Designing a minibinder against a death-on-curing family protein

The target was a death-on-curing family protein from Halobacteriales.

Target sequence: MVDESERDREIEVESEGIDEPWYPNPGDIVEIHDEVLEDDPKAEPGLKHRGDIEYAVDHIKHGHFGEGPETLHEKAYQLMRLIAANHPFVDGNKRTALASTMYFYFWNGYDLSYQEELESMLVLISIREDFIDPDVAVEYLDSIAEEFTAGEYLKLVTETFDLLLDVSENMTPDDENSG

Starting binder sequence: MTARELKEALKAEIEVANALPDNDEKLEAYKAILEKLLEDYGEEAFGVYRRAMLEVLGPDEYTELFFYARR

Structure prediction before any mutation:
């Protein structure tokens, strides 16, 4: 196979402007929550604090007071943290945080797969986020998120894929309603 | 051709594919666009294609593309 850099056509594929993240809007997060709860008939639906979702989306896009996440992985962690820690929903906050982060990565060209360590981090975020060093969490996400190749993308288009299957099969239902 | 110019050209092709009435035809058209792009420009163009797809379809339709493909 010839080196792709030697083809007759070349593009200036510097990724500026193209590499800017695609961001969810708050409605996307609410829809993801609805999808997560479809697999758990015992989960109580409901949105308690839409403002927490709006804040999370605004924070990853713009930051606050001139500070905020800059890299994709920093933005992913903050999205996950702000949903899991602030509990904007009646139920399913940890699962929604994970699923929203998986969609954020997917829209931006990365595959984030379920891992038990990731679920453990989500549990800790939801109860004691102050114990998590953000830089360490970001490094962890960077280490497990894998950029899709064109070949992997073509397989997804032609084969079975369910982005939320890992969440449904592997994470336990939240207990945030019990009480 | 810059990445931005390529993206806009791809978006035009993707819009034609997106207008097809049958989802299987849409999927084959999207795949054909990518395969030709890779043949013409190589792997480096994939990021441009992926972004063009997302911009034309929007996040909901882009994500559902893969759920439909399972059927």

Nothing was measured experimentally; all structures and effects on binding are computational predictions.

The first round made the change F66Y in helix 4 of the binder, where Phe66 lay against target Phe106, Tyr153, Leu156 and Val157. The variant was predicted to bind about as well as the starting design and was not kept. Tyr66 retained those contacts and added a hydrogen bond to target Tyr153, which perhaps only repaid the cost of taking its hydroxyl out of water.

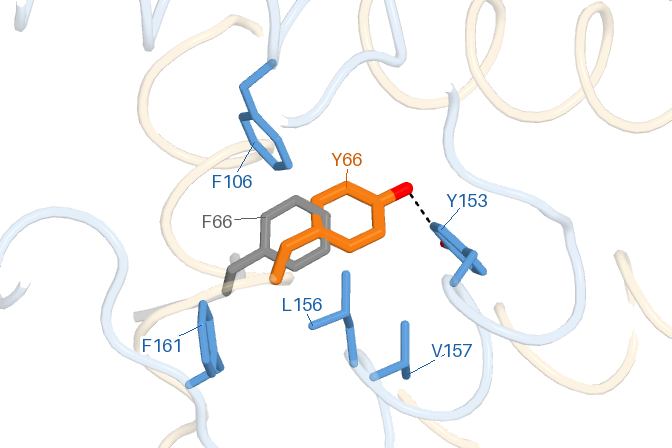
F66Y, with the old side chain in gray, the new one in orange, and target residues including Phe106 and Tyr153 in blue. Here and below, any dashes link polar atoms that lie close in one sampled model; the text counts only contacts that most of the models share.

The next change, D60N in helix 4, replaced an aspartate close to the like charges of target Asp28 and Glu31. The modelled complex was about as tight as before, and Asp60 stayed. Asn60 hydrogen-bonded to target Glu31, so the lack of benefit suggested that the repulsion had cost little.

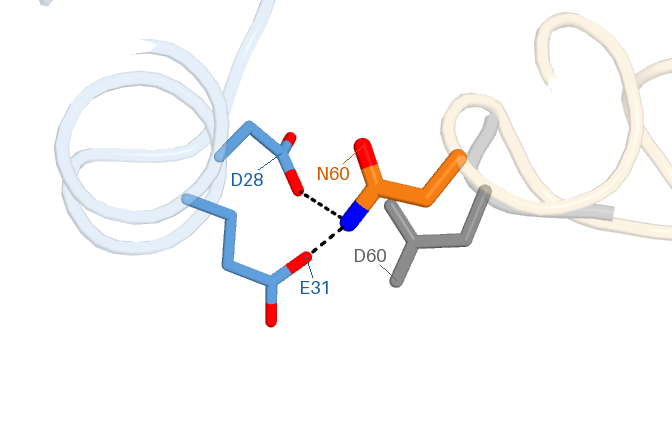
D60N beside target Asp28 and Glu31.

Round three combined F66Y with Y62F, at a helix 4 tyrosine that also touched target Phe106. Predicted binding weakened, and both were discarded. Phe62 additionally reached target Tyr153, while Tyr66 kept only target Leu156 and Val157. Since F66Y alone had been neutral, losing the Tyr62 hydroxyl probably caused the decline, at least in this pairing.

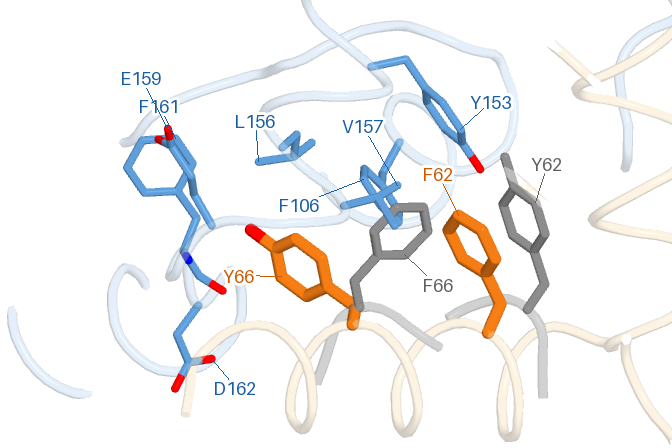
Y62F and F66Y near target Phe106, Tyr153, Leu156 and Val157.

The binder was then changed by D24M in helix 2, where the aspartate had no stable contact with the target. An improvement in predicted binding followed, making this the best design so far. Met24 lay against target Phe161, Leu164 and Leu165, and binder Leu27 gained contact with target Thr160. A flexible, nonpolar side chain could apparently cover a hydrophobic patch ill suited to a carboxylate.

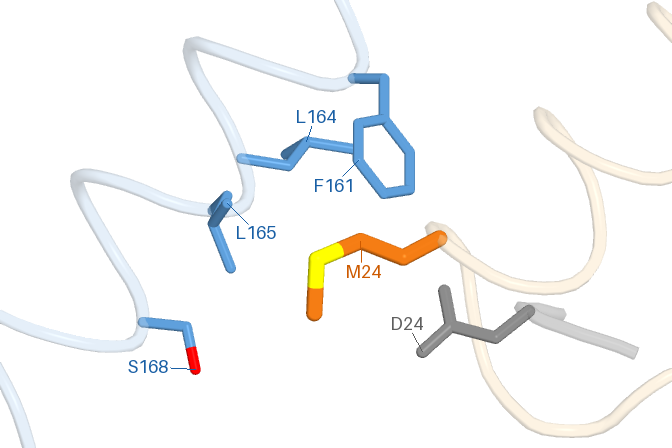
D24M with target Phe161, Leu164 and Leu165.

Round five paired L54A with F66Y. Leu54, in helix 3, rested on target Trp22 and Trp107, and Phe66 on target Phe106, Tyr153 and Leu156. This binder was predicted to be far stronger than the best design so far, and both changes were carried forward. Ala54 still touched both tryptophans, while Tyr66 kept only Phe106. Binder Met53 and Leu57 now reached target Trp107, binder Arg50 lost its contacts with target Trp107 and Asn108, and binder Pro59 exchanged Trp107 for target Asp28. The small alanine may have let helix 3 settle closer, although the round did not separate the two changes.

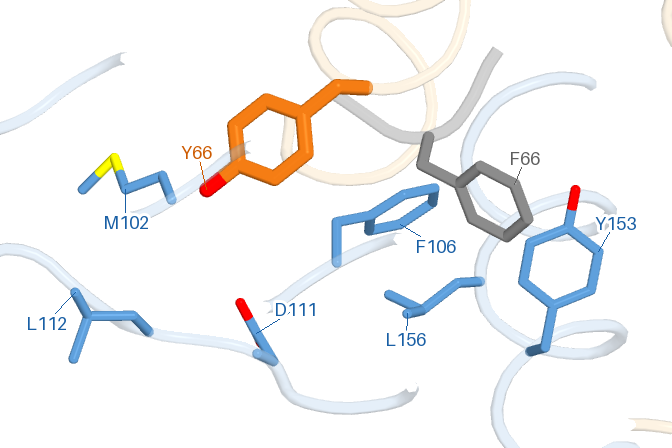
F66Y among target Met102, Phe106, Tyr153 and Leu156.

L6A, Y41V and A69V came next. Leu6 in helix 1 touched target Ile11, Tyr41 in helix 2 lay along target Arg9, Glu10 and Ile11, and the backbone of Ala69 in helix 4 hydrogen-bonded to target Thr160. The complex was predicted to be far weaker, and the changes were dropped. The variant could not be placed reliably on the target, leaving its contacts unknown. Shortening both side chains that covered Ile11 was one possible cause.

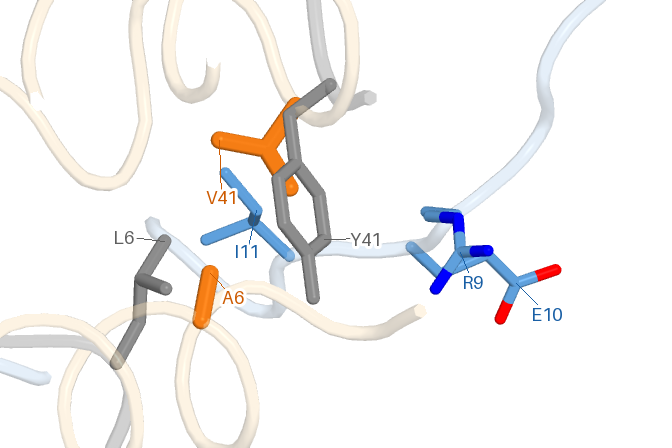
L6A and Y41V, superimposed on the earlier complex, near target Arg9, Glu10 and Ile11.

Round seven introduced R51K and P59I. Arg51 in helix 3 hydrogen-bonded to the backbone of target Gly17 and Glu20 and leaned on Ile18 and Trp22. Pro59 in helix 4 touched target Asp28, Glu31, Ile32 and Tyr103. Computed binding weakened sharply, and neither change was kept. Lys51 still bonded to the target backbone but lost the packing, perhaps for want of arginine's flat guanidinium group. Ile59 met target Trp22 and Trp107 instead of proline's partners, and binder Met53 left Trp107. Either change could have been responsible.

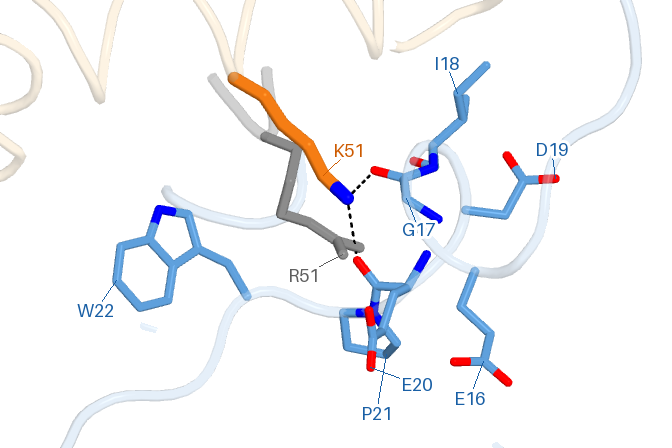
R51K beside target Gly17, Ile18, Glu20 and Trp22.

The binder was next changed by D40T and F46Q. Asp40 in helix 2 touched target Arg9, and Phe46 in helix 3 sat among target Phe148, Thr149, Ala150 and Tyr153. A large loss of predicted affinity followed, and the pair was set aside. Thr40 made no lasting contact. Gln46 bonded to the backbone of Ala150 but touched neither aromatic ring, suggesting that a polar amide filled this site poorly, though D40T may have contributed.

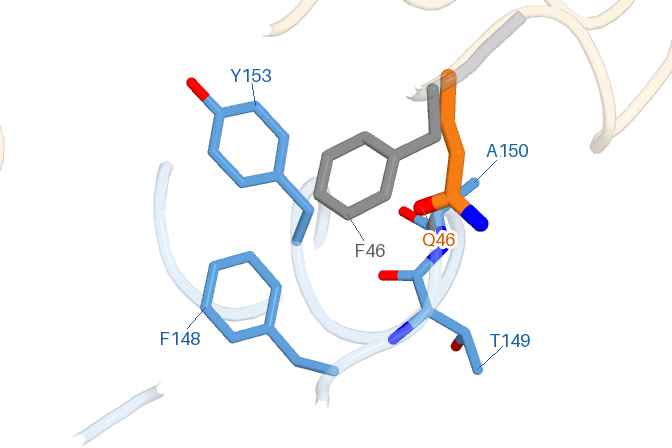
F46Q with target Phe148, Thr149, Ala150 and Tyr153.

Round nine brought E39Y in helix 2, E44N in helix 3 and A69I in helix 4. Neither glutamate had a persistent target partner, while Ala69 had its backbone bond to target Thr160. Expected binding was comparable to that of the best design so far, which remained in place. Tyr39 and Asn44 found no partners either. Ile69 traded the hydrogen bond for contact with target Phe106, Tyr153, Leu156 and Val157, a reminder that more contact need not improve a design.

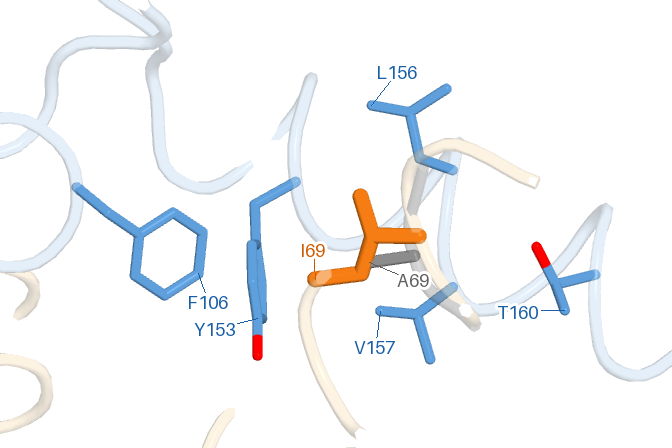
A69I near target Phe106, Tyr153, Leu156, Val157 and Thr160.

R4F, E43L and T63R were then introduced together. Arg4 in helix 1 touched target Glu16, Glu43 in helix 3 hydrogen-bonded to the backbone of target Ala150, and Thr63 in helix 4 bonded to target Glu35. The modelled complex was much weaker, and the changes were rejected. No dependable binding arrangement emerged. Leucine could not have made the glutamate's side-chain hydrogen bond, but the loss could not be assigned to one change.

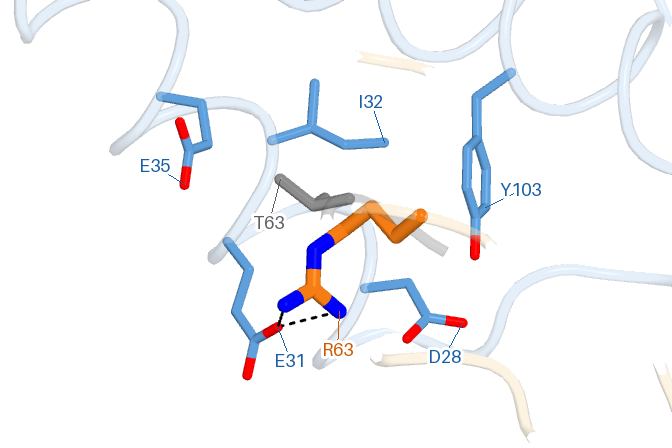
T63R near target Glu31, Ile32, Glu35 and Tyr103.

Round eleven made the single change A54I, at the alanine touching target Trp22 and Trp107. Predicted binding fell steeply, so Ala54 stayed. Ile54 touched the same tryptophans, but binder Met53 and Leu57 lost Trp107 and binder Pro59 returned to it, much as with Leu54. Both larger side chains thus seemed to hold their neighbors away from this ring.

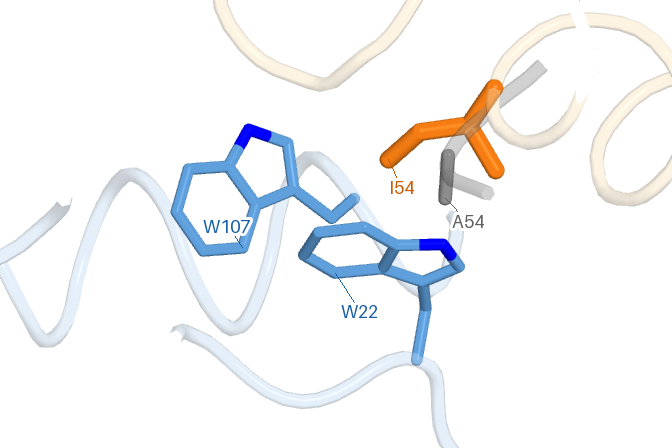
A54I against target Trp22 and Trp107.

The next changes were E43F and Y62L, replacing the glutamate bonded to target Ala150 and the tyrosine lying on target Tyr103 and Phe106. Predicted binding was severely impaired, and neither was retained. The binder's placement was too uncertain to reveal new contacts. Removing the hydrogen bond, the tyrosine ring or both might have explained the result.

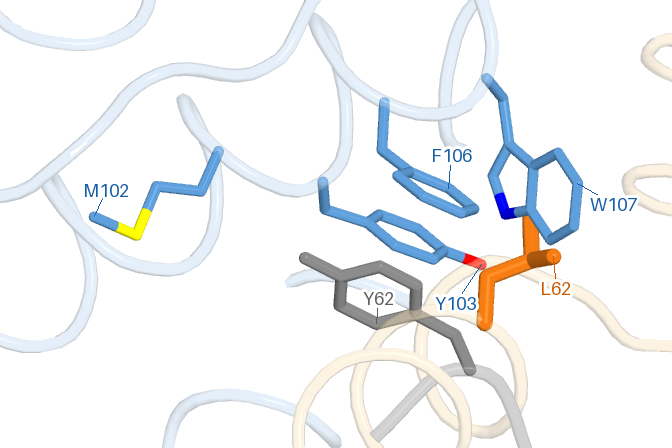
Y62L, overlaid on the earlier complex, with target Met102, Tyr103, Phe106 and Trp107.

Round thirteen applied M24D and Y66F, restoring two starting residues. Met24 had covered target Phe161, Leu164 and Leu165, and Tyr66 had touched target Phe106. This binder was computed to be far weaker than the best design so far and was discarded. It had no well-defined position on the target. Because it differed from the start only by L54A, the alanine appeared to need Met24, Tyr66 or both to be useful.

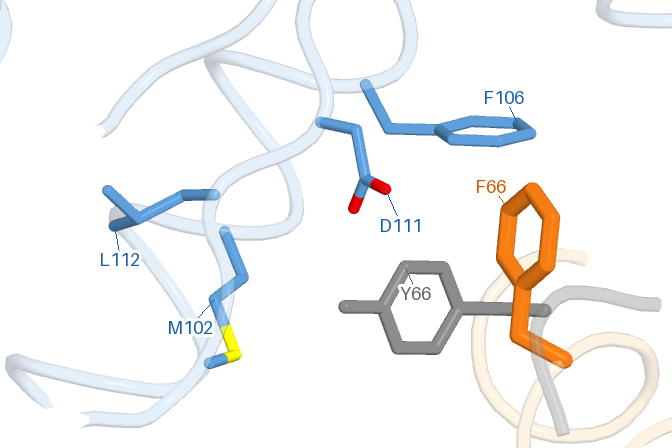
Y66F, placed in the earlier complex, near target Met102, Phe106, Asp111 and Leu112.

V16A in helix 1 was then introduced with E61T and F67L in helix 4. None of the old residues consistently touched the target. The predicted complex was tighter, and all three changes were carried forward. Of the new residues, only Leu67 reached the target, grazing Ala99 and Met102. Elsewhere, binder Tyr49 gained a hydrogen bond to target Tyr153, binder Tyr66 met target Trp107, and binder Asp60 was no longer near the like charge of target Glu35. The benefit may have been indirect, since the changed residues' own contacts did not explain it.

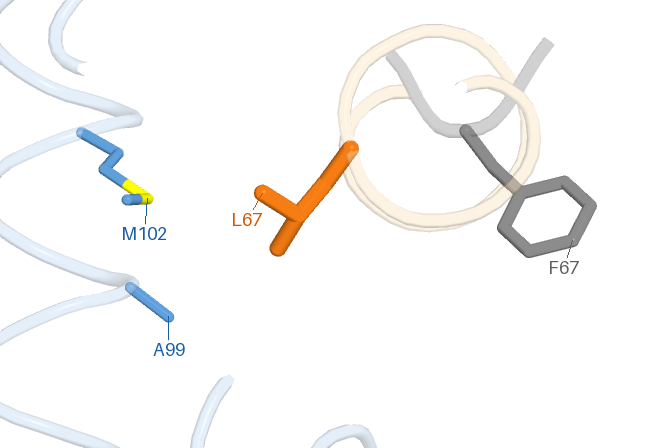
F67L near target Ala99 and Met102.

Round fifteen tested F46M, at the ring seated among target Phe148, Thr149, Ala150 and Tyr153. Modelled binding weakened, and Phe46 stayed. Met46 kept only Ala150 and Tyr153, while binder Tyr49 lost its bond to Tyr153 and binder Arg50 left Phe148. Hydrophobicity alone seemed insufficient here, as methionine, like glutamine, lacked a broad, rigid ring.

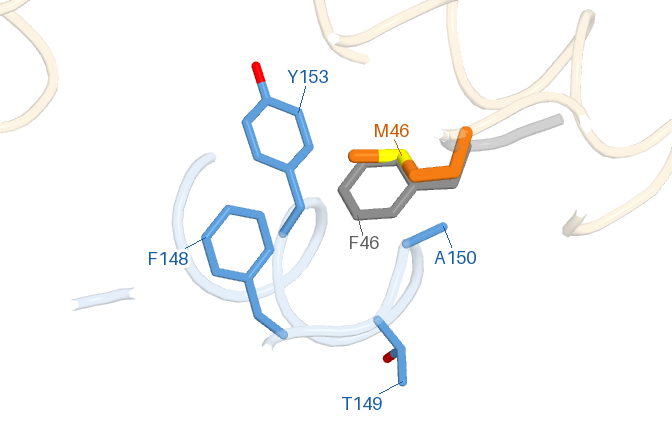
F46M with target Phe148, Thr149, Ala150 and Tyr153.

The best design overall came from round fourteen and carried V16A, D24M, L54A, E61T, F66Y and F67L. It was predicted to bind far better than the start, with a confidently modelled interface.

Final binder sequence: MTARELKEALKAEIEAANALPDNMEKLEAYKAILEKLLEDYGEEAFGVYRRAMAEVLGPDTYTELYLYARR

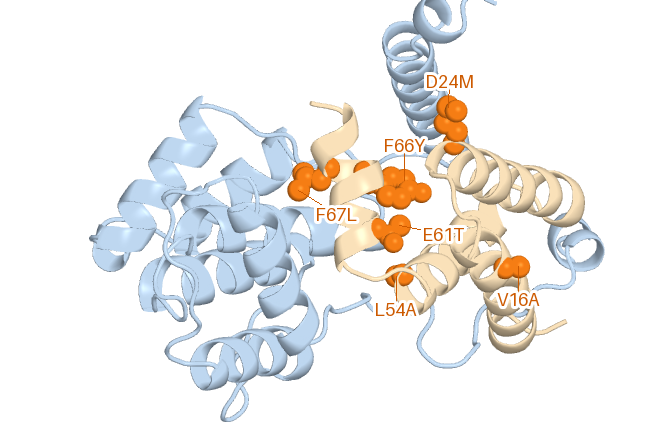
The final complex, with the target in pale blue, the binder in pale orange and the side chains that differ from the start as orange spheres.

The predictions favored a binder that matched the target's hydrophobic patches in size and shape. That meant methionine at binder position 24 against target Phe161, Leu164 and Leu165, and phenylalanine at 46 against target Phe148 and Tyr153. Alongside Met24 and Tyr66, it also meant a small residue at 54, with binder Met53 and Leu57 reaching target Trp107. Tyrosines at 62 and 66 covered the area around target Phe106.

Less certainly, because they were changed only in groups, the predictions favored keeping binder Leu6 and Tyr41 on target Ile11, binder Glu43 and Arg51 bonded to the target backbone, and proline at 59. They disfavored bulk at 54, loss of the ring at 46, and the joint return to Asp24 and Phe66, and gave little reward for simply neutralizing binder Asp60.